Student: The target is a GNAT family N-acetyltransferase from Actinomycetes: MTLDLEFDLVPFASAQADLVSSWAPTAAEVRSWCARTEAPVPPDVIAQWSTAGDVEAFLLRDGDAPVAYGELWLDDEEGEVELARLLVAPDRRGQGVGRALTSLLADAARRHHPDLPTVCLRVLPENTAGHRAYEAAGFRFVDPDTEAAWNEGQSTQYRWMVQPKP

The starting minibinder is: DEELAEREARYTDELRRSLPELYEQGVDEHEYRRAVRLFRRFAQAIAGGAFSSPDDLRAFADEIFDLLDDAAEQAERERRARER

Predicted starting complex, target first:
């Protein structure tokens, strides 16, 4: 609770795309972040993501310092908000920032989209740091039948998590 | 209806084959997610008996294929922009 209250979630602005691009300098980080193959992701690509009508992009700040980036992907027809493209600045990893980002994005999803009952995310099976951060934010892995259904047609086999309503 | 069911199977097979091709063209994950969700909704509509005529089925399938074509074009434009 106290850690989440020390951070501030604000809308992403395209002027910050250069900074966010710099947070994933390796191909492995880019793959985990956004499923692309080349690093870094160009800033104009990042800026363009938030122009989609079903995407809301945010920065997490510690004071005035941006420390993490994340998105909400909206799906009115499926009744869900997916937390996506979550990235923590390299020098802030392992410090609870990922948990704080995830918790605050989930709060924003419920506050801004109360008619979308499912709050979910996906994570690569090998991204164990992500698994721990999301579990600490109250997300739980879905059952195997749900996971198989949600993975149908996906490019890779993800682990899927949902956050139960508080 | 035997003719409707045969058309449903044909469209389903075509869509199932198209998704991996779209992904290999470098379509962004957000756009790919939309395509996967439309395929899933199409499969669910068939299973639930939602299509009463070949025209209804065709209209739904055409919308999905148009969306796949648009996503492929966007990926091509991004590739060209990076090469400049």
């Amino acid at each position: 609770m106290t850690l989440d209250l020390e951070f501030d979630l604000v809308p992403f602005a395209s002027a910050q795309a250069d900074l966010v691009s710099s947070w994933a300098p390796t191909a492995a980080e880019v793959r985990s972040w956004c499923a692309r193959t080349e690093a870094p992701v160009p800033p104009d690509v990042i800026a363009q993501w938030s122009t989609a009508g079903d995407v809301e992009a945010f920065l997490l700040r510690d004071g005035d310092a941006p420390v993490a980036y994340g998105e909400l992907w909206l799906d009115d027809e499926e009744g869900e908000v997916e937390l996506a493209r979550l990235l923590v600045a390299p020098d802030r990893r392992g410090q609870g920032v990922g948990r704080a980002l995830t918790s605050l994005l989930a709060d924003a999803a419920r506050r801004h989209h109360p008619d979308l009952p499912t709050v979910c995310l996906r994570v690569l099976p090998e991204n164990t740091a992500g698994h721990r951060a999301y579990e600490a934010a109250g997300f739980r892995f879905v059952d195997p039948d749900t996971e198989a259904a949600w993975n149908e047609g996906q490019s890779t086999q993800y682990r899927w998590m949902v956050q139960p309503k508080p | 209806d035997e003719e409707l069911a045969e058309r449903e199977a044909r469209y389903t097979d075509e869509l199932r084959r198209s998704l991996p091709e779209l992904y290999e063209q470098g379509v962004d994950e957000h756009e790919y997610r939309r395509a996967v969700r439309l395929f899933r909704r199409f499969a669910q509509a068939i299973a639930g008996g939602a299509f009463s005529s070949p025209d209804d089925l065709r209209a739904f399938a055409d919308e999905i294929f148009d969306l796949l074509d648009d996503a492929a074009e966007q990926a091509e434009r991004e590739r060209r922009a990076r090469e400049r």

Tutor: Every structure and binding outcome here is computed rather than measured.

Student: What is the verdict on the binder mutations Glu29→Asp, Tyr32→Phe and Arg33→Met?

Tutor: Very detrimental, by prediction. In the binder's second helix, Glu29 pairs with target Arg122, Tyr32 hydrogen-bonds to the backbone of target Gly153, and Arg33 pairs with target Glu80 and Glu82. The variant has no reliable pose, perhaps because it shortens one charged side chain and removes a hydroxyl and a charge from the others.

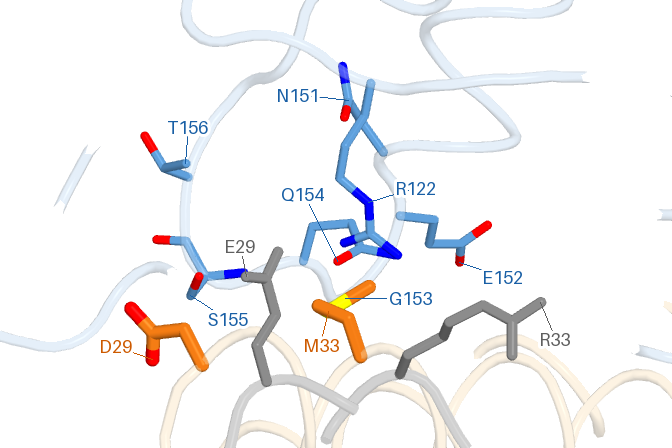
Glu29→Asp and Arg33→Met on the earlier pose near target Arg122 and Gln154, with old side chains gray, new ones orange and target residues blue. In every panel, a dashed line is a polar contact in that particular model; some don't hold up in repeat predictions, and the text doesn't count them.

Student: Are Glu29→Met, Arg33→Leu and Arg40→Ala bad news for binding?

Tutor: Yes, predicted binding suffers badly, with no dependable pose. All three form salt bridges, Arg40 with target Glu78, and hydrophobic replacements cannot reproduce those.

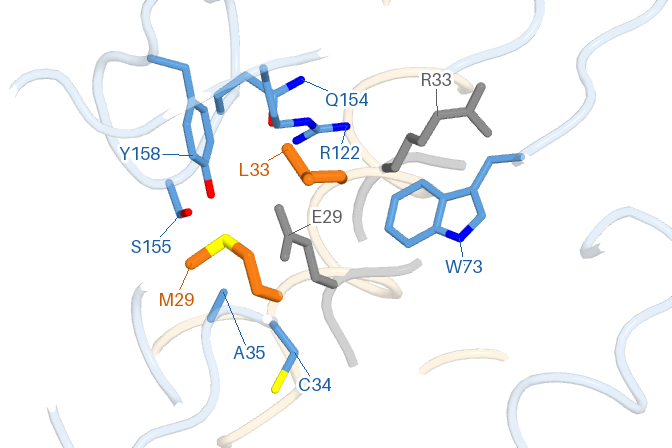
Glu29→Met and Arg33→Leu on the earlier pose near target Trp73 and Arg122.

Student: Would Asp28→Met with Tyr32→Lys help or hurt?

Tutor: Hurt greatly, in the model, leaving the pose uncertain. Binder Asp28, in a loop, pairs with target Arg36 and Arg85 and hydrogen-bonds to Trp49. Methionine lacks that charge, while lysine lacks the ring that lies against target Gln154 and Ser155. Either loss could matter.

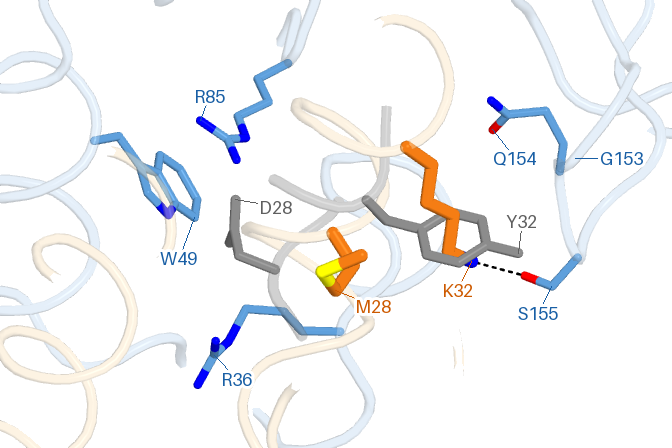
Asp28→Met and Tyr32→Lys near target Trp49, Arg85 and Ser155.

Student: True or false: Leu19→Val with Arg33→Gln makes a weaker binder.

Tutor: False, it is predicted to be stronger and becomes the working design. Gln33 gives up arginine's salt bridges but stays against target Trp73, meets Arg122 without a competing positive charge and hydrogen-bonds to Gln154. That relief may explain the gain, although Val19, in the first helix, also begins to graze target Gly153.

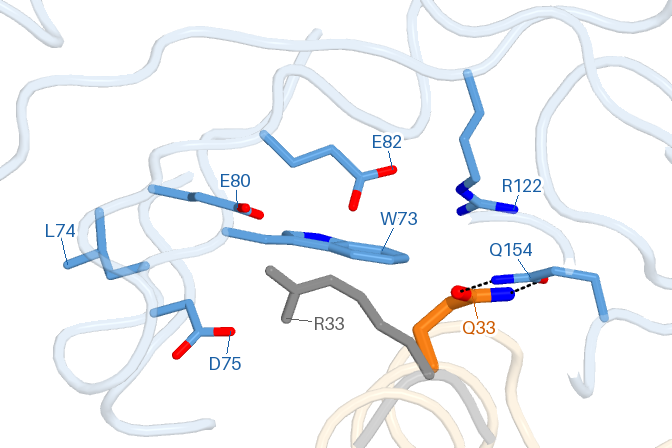
Arg33→Gln near target Trp73, Arg122 and Gln154.

Student: Do Glu29→Asp and Arg37→Ile weaken the interaction?

Tutor: Yes, severely in the prediction, and no convincing pose emerges. Binder Arg37 bridges target Asp75, Glu80 and Glu82, an acidic cluster that isoleucine probably suits poorly. The shorter acid at 29 could also contribute.

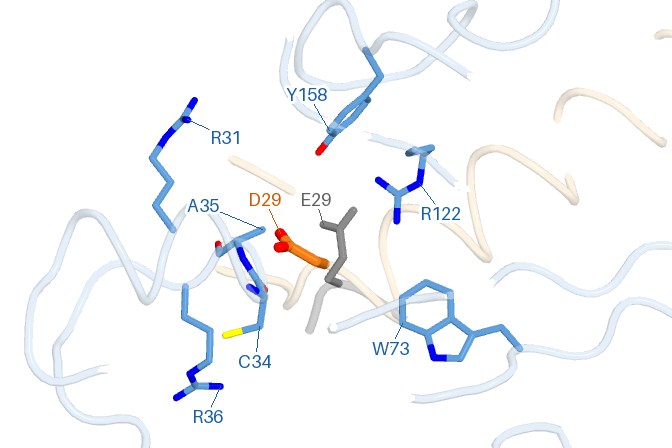
Glu29→Asp on the earlier pose near target Ala35, Trp73 and Arg122.

Student: Are Pro20→Val and Arg40→Lys harmful or helpful?

Tutor: Harmful, the model suggests. Val20 loses proline's light touch on target Gly153. Lys40 stays against target Trp150 and hydrogen-bonds to its backbone, but drops arginine's salt bridge to Glu80. Binder Arg37 also loses target Glu80 and Glu82, so the charge network seems to loosen.

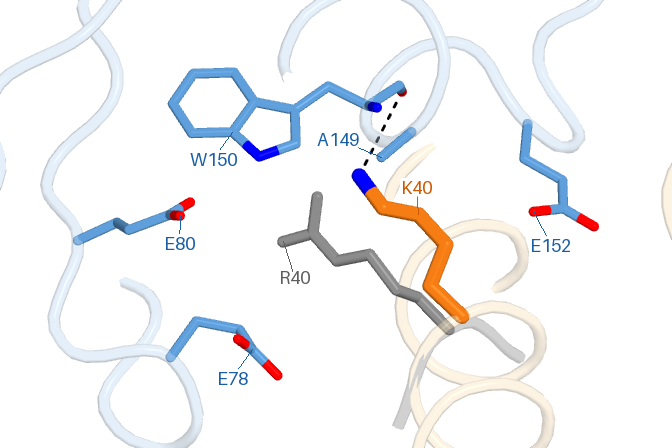
Arg40→Lys near target Glu80 and Trp150.

Student: What is the verdict on Ala9→Leu, Glu29→Asp and Asp55→Glu?

Tutor: Beneficial, as computed, so this is now the working design. Asp29 keeps glutamate's contacts with target Ala35, Trp73 and Arg122, while Leu9 and Glu55 have no lasting target contact. Binder Pro20 settles against target Gly153, but salt bridges are lost elsewhere, so the contacts don't explain the gain. Aspartate is evidently tolerated, which casts suspicion on Ile37 earlier.

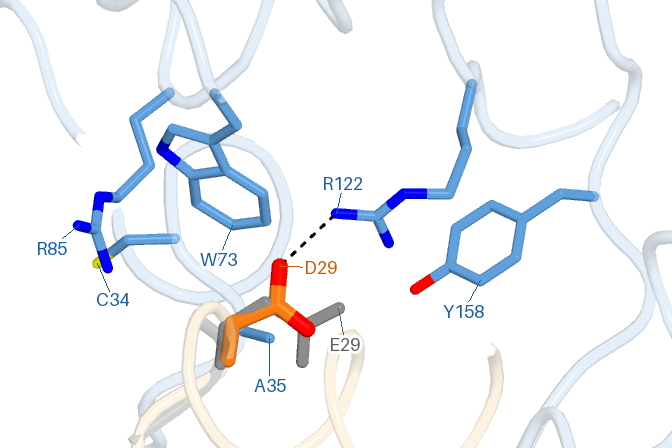
Glu29→Asp near target Ala35, Trp73 and Arg122.

Student: Are Gln33→Met and Arg37→Lys bad news?

Tutor: Yes, modelled binding drops. Met33 reaches target Trp160 but forfeits the hydrogen bond to Gln154, while Lys37 keeps target Asp75 and adds Glu80. Binder Asp29 trades target Arg122 for Arg85. The lost hydrogen bond and that shift may outweigh the additions.

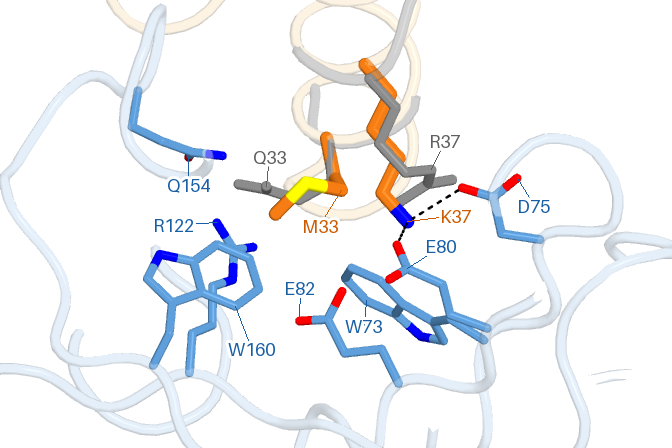
Gln33→Met and Arg37→Lys near target Asp75, Glu80, Gln154 and Trp160.

Student: Would Phe39→Tyr with Arg41→Gly help or hurt?

Tutor: It is predicted to hurt. Tyr39 adds a hydrogen bond to target Glu152, which phenylalanine already touches. Gly41, however, loses arginine's contact with target Glu77 and only brushes Glu78. Glycine also tends to destabilize helices, making it the likelier cause.

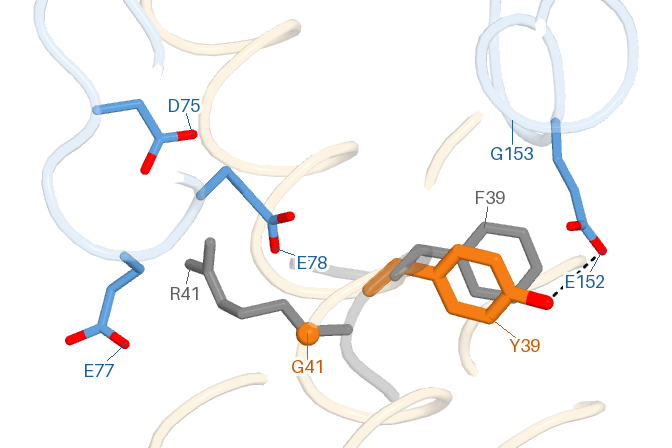
Phe39→Tyr and Arg41→Gly near target Glu77, Glu78 and Glu152.

Student: True or false: Tyr23→Glu with Arg41→Leu makes a weaker binder.

Tutor: True, far weaker by prediction, with no trustworthy pose. Binder Tyr23 rests against target Ser155, and Arg41 against target Glu77. Losing the ring, the positive charge beside an acidic loop, or both could be responsible.

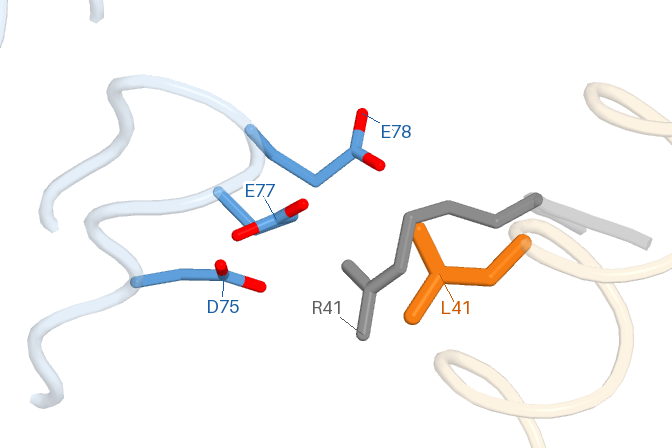
Arg41→Leu on the earlier pose near target Glu77 and Glu78.

Student: Do Arg34→Lys and Ala43→Leu weaken the interaction?

Tutor: No, the modelled interaction tightens, and the working design takes both. Lys34 preserves the salt bridge to target Asp54. Leu43 reaches target Glu152, which alanine does not, and binder Arg37 regains target Glu80. The added packing plausibly helps, though neither mutation is tested alone.

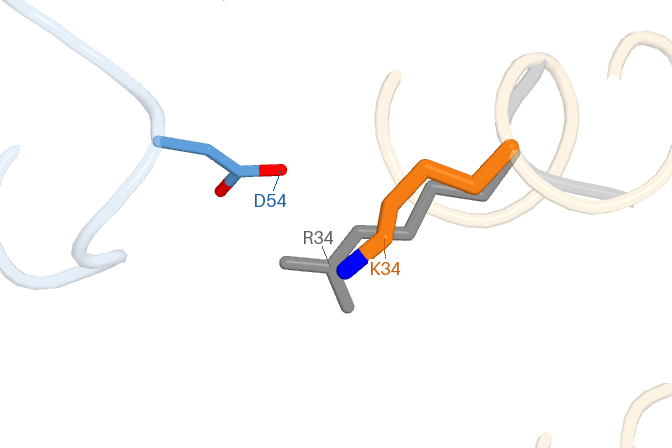
Arg34→Lys beside target Asp54.

Student: Are Arg16→Lys and Pro20→Ala harmful or helpful?

Tutor: Harmful, going by the prediction. Lys16 keeps the charge but loses the salt bridge to target Glu152, perhaps for lack of reach. Ala20 loses target Gly153, as does binder Val19, and binder Tyr23 and Tyr32 lose target Ala35 and Gln154, respectively.

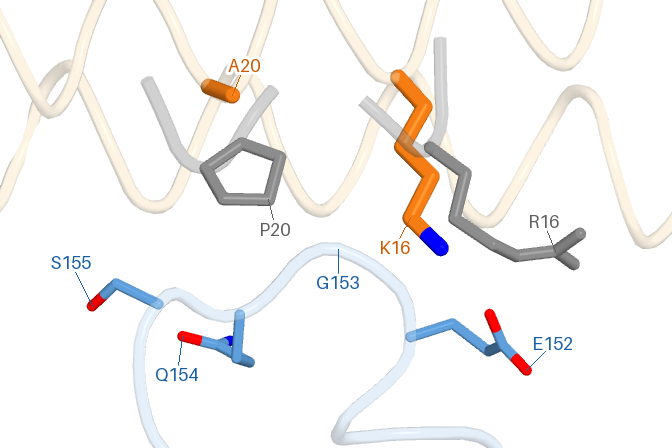
Arg16→Lys and Pro20→Ala near target Glu152 and Gly153.

Student: What is the verdict on Asp28→Phe and Arg41→Asp?

Tutor: Strongly detrimental in the model, with no settled pose. Phe28 cannot replace aspartate's bonds to target Trp49 and Arg85, and Asp41 would bring a negative charge to target Glu77 and Glu78, where arginine sits. Both look like mismatches.

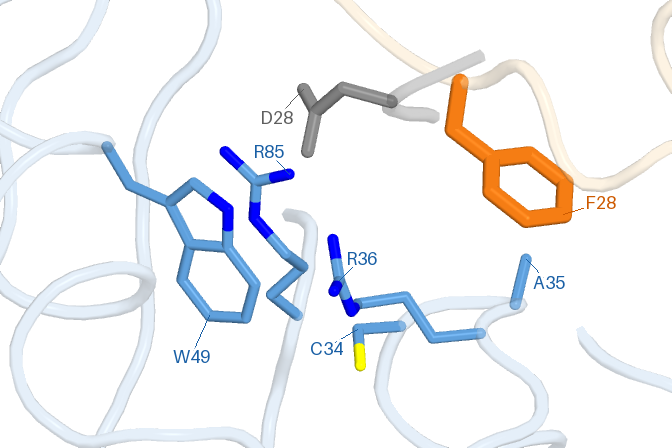
Asp28→Phe on the earlier pose near target Trp49 and Arg85.

Student: Are Arg16→Leu, Asp29→Glu and Gln44→Ser bad news?

Tutor: Yes, predicted binding falls. Glu29 keeps aspartate's contacts, and Ser44 gives up only a faint contact with target Glu78. Leu16 loses the salt bridge to target Glu152, the most visible cost.

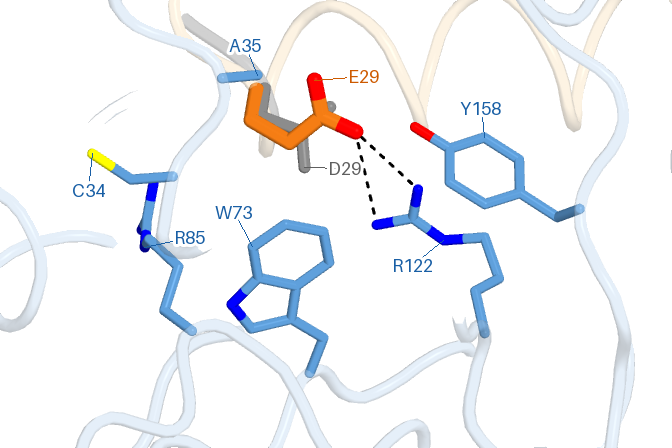
Asp29→Glu near target Ala35, Trp73 and Arg122.

Student: Would Glu2→Ser with Pro20→Ala help or hurt?

Tutor: Hurt, as modelled. Neither residue at position 2 engages the target. Ala20 again loses target Gly153, with the same losses at binder Val19, Tyr23 and Tyr32 as in the other Ala20 trial. The repetition suggests that proline helps seat this region.

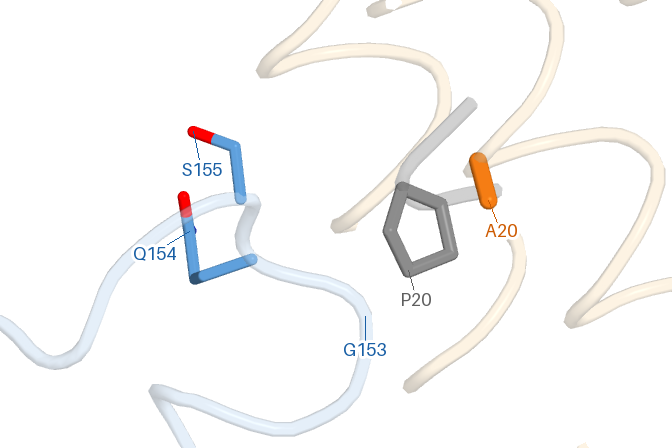
Pro20→Ala near target Gly153, Gln154 and Ser155.

Student: True or false: Val19→Tyr with Gln44→Ser makes a weaker binder.

Tutor: True, it is predicted to be much weaker, and its pose is unresolved. Binder Val19 fits against target Gly153, where tyrosine may be too bulky. The other Ser44 variant retains a pose, which points toward Tyr19.

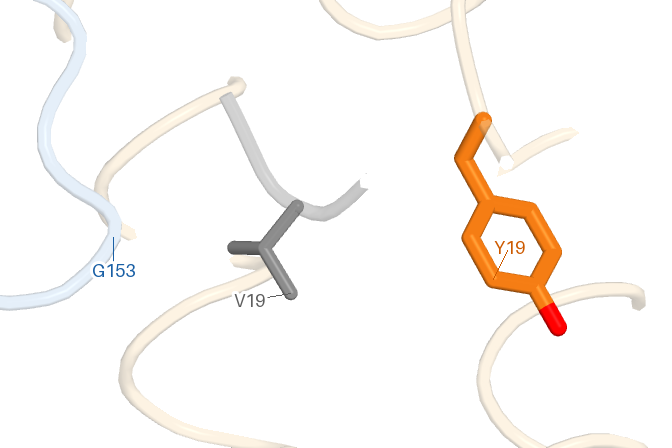
Val19→Tyr on the earlier pose beside target Gly153.

Student: Which design is best overall?

Tutor: The working design, carrying Ala9→Leu, Leu19→Val, Glu29→Asp, Arg33→Gln, Arg34→Lys, Ala43→Leu and Asp55→Glu. It is predicted to bind far better than the start, with a confidently modelled interface.

Its sequence is: DEELAERELRYTDELRRSVPELYEQGVDDHEYQKAVRLFRRFLQAIAGGAFSSPEDLRAFADEIFDLLDDAAEQAERERRARER

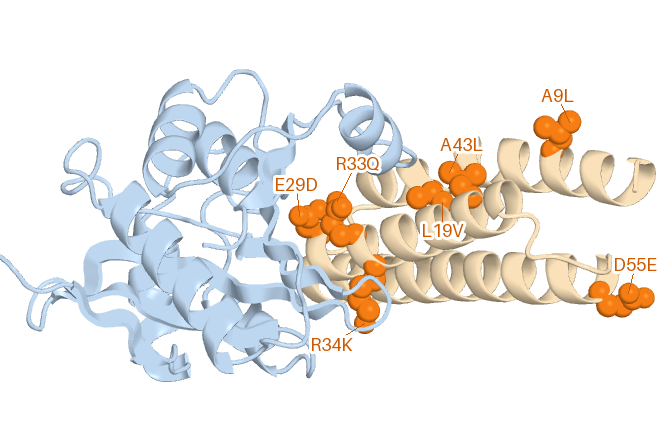
The final complex, with the target pale blue, the binder pale orange and side chains that differ from the start as orange spheres.

Student: What does this target want from a binder?

Tutor: The predictions favor matched charges, mostly along the binder's second helix and the loop before it. That means acids at 28 and 29 for target Arg85 and Arg122, then positive side chains at 34 for target Asp54 and at 37, 40 and 41 for the acidic stretch from Asp75 to Glu82. Between them, His30 and a neutral, polar Gln33 meet target Trp73.

Along the target loop from Glu152 to Ser155, they favor binder Arg16 for a salt bridge, compact Val19 and Pro20, tyrosines at 23 and 32, and hydrophobic Phe39 and Leu43.

They argue against hydrophobic residues at 28 or 37, bulk at 19, and replacing Pro20 or the arginines at 16, 40 and 41. Since every trial combines mutations, these preferences remain inferences.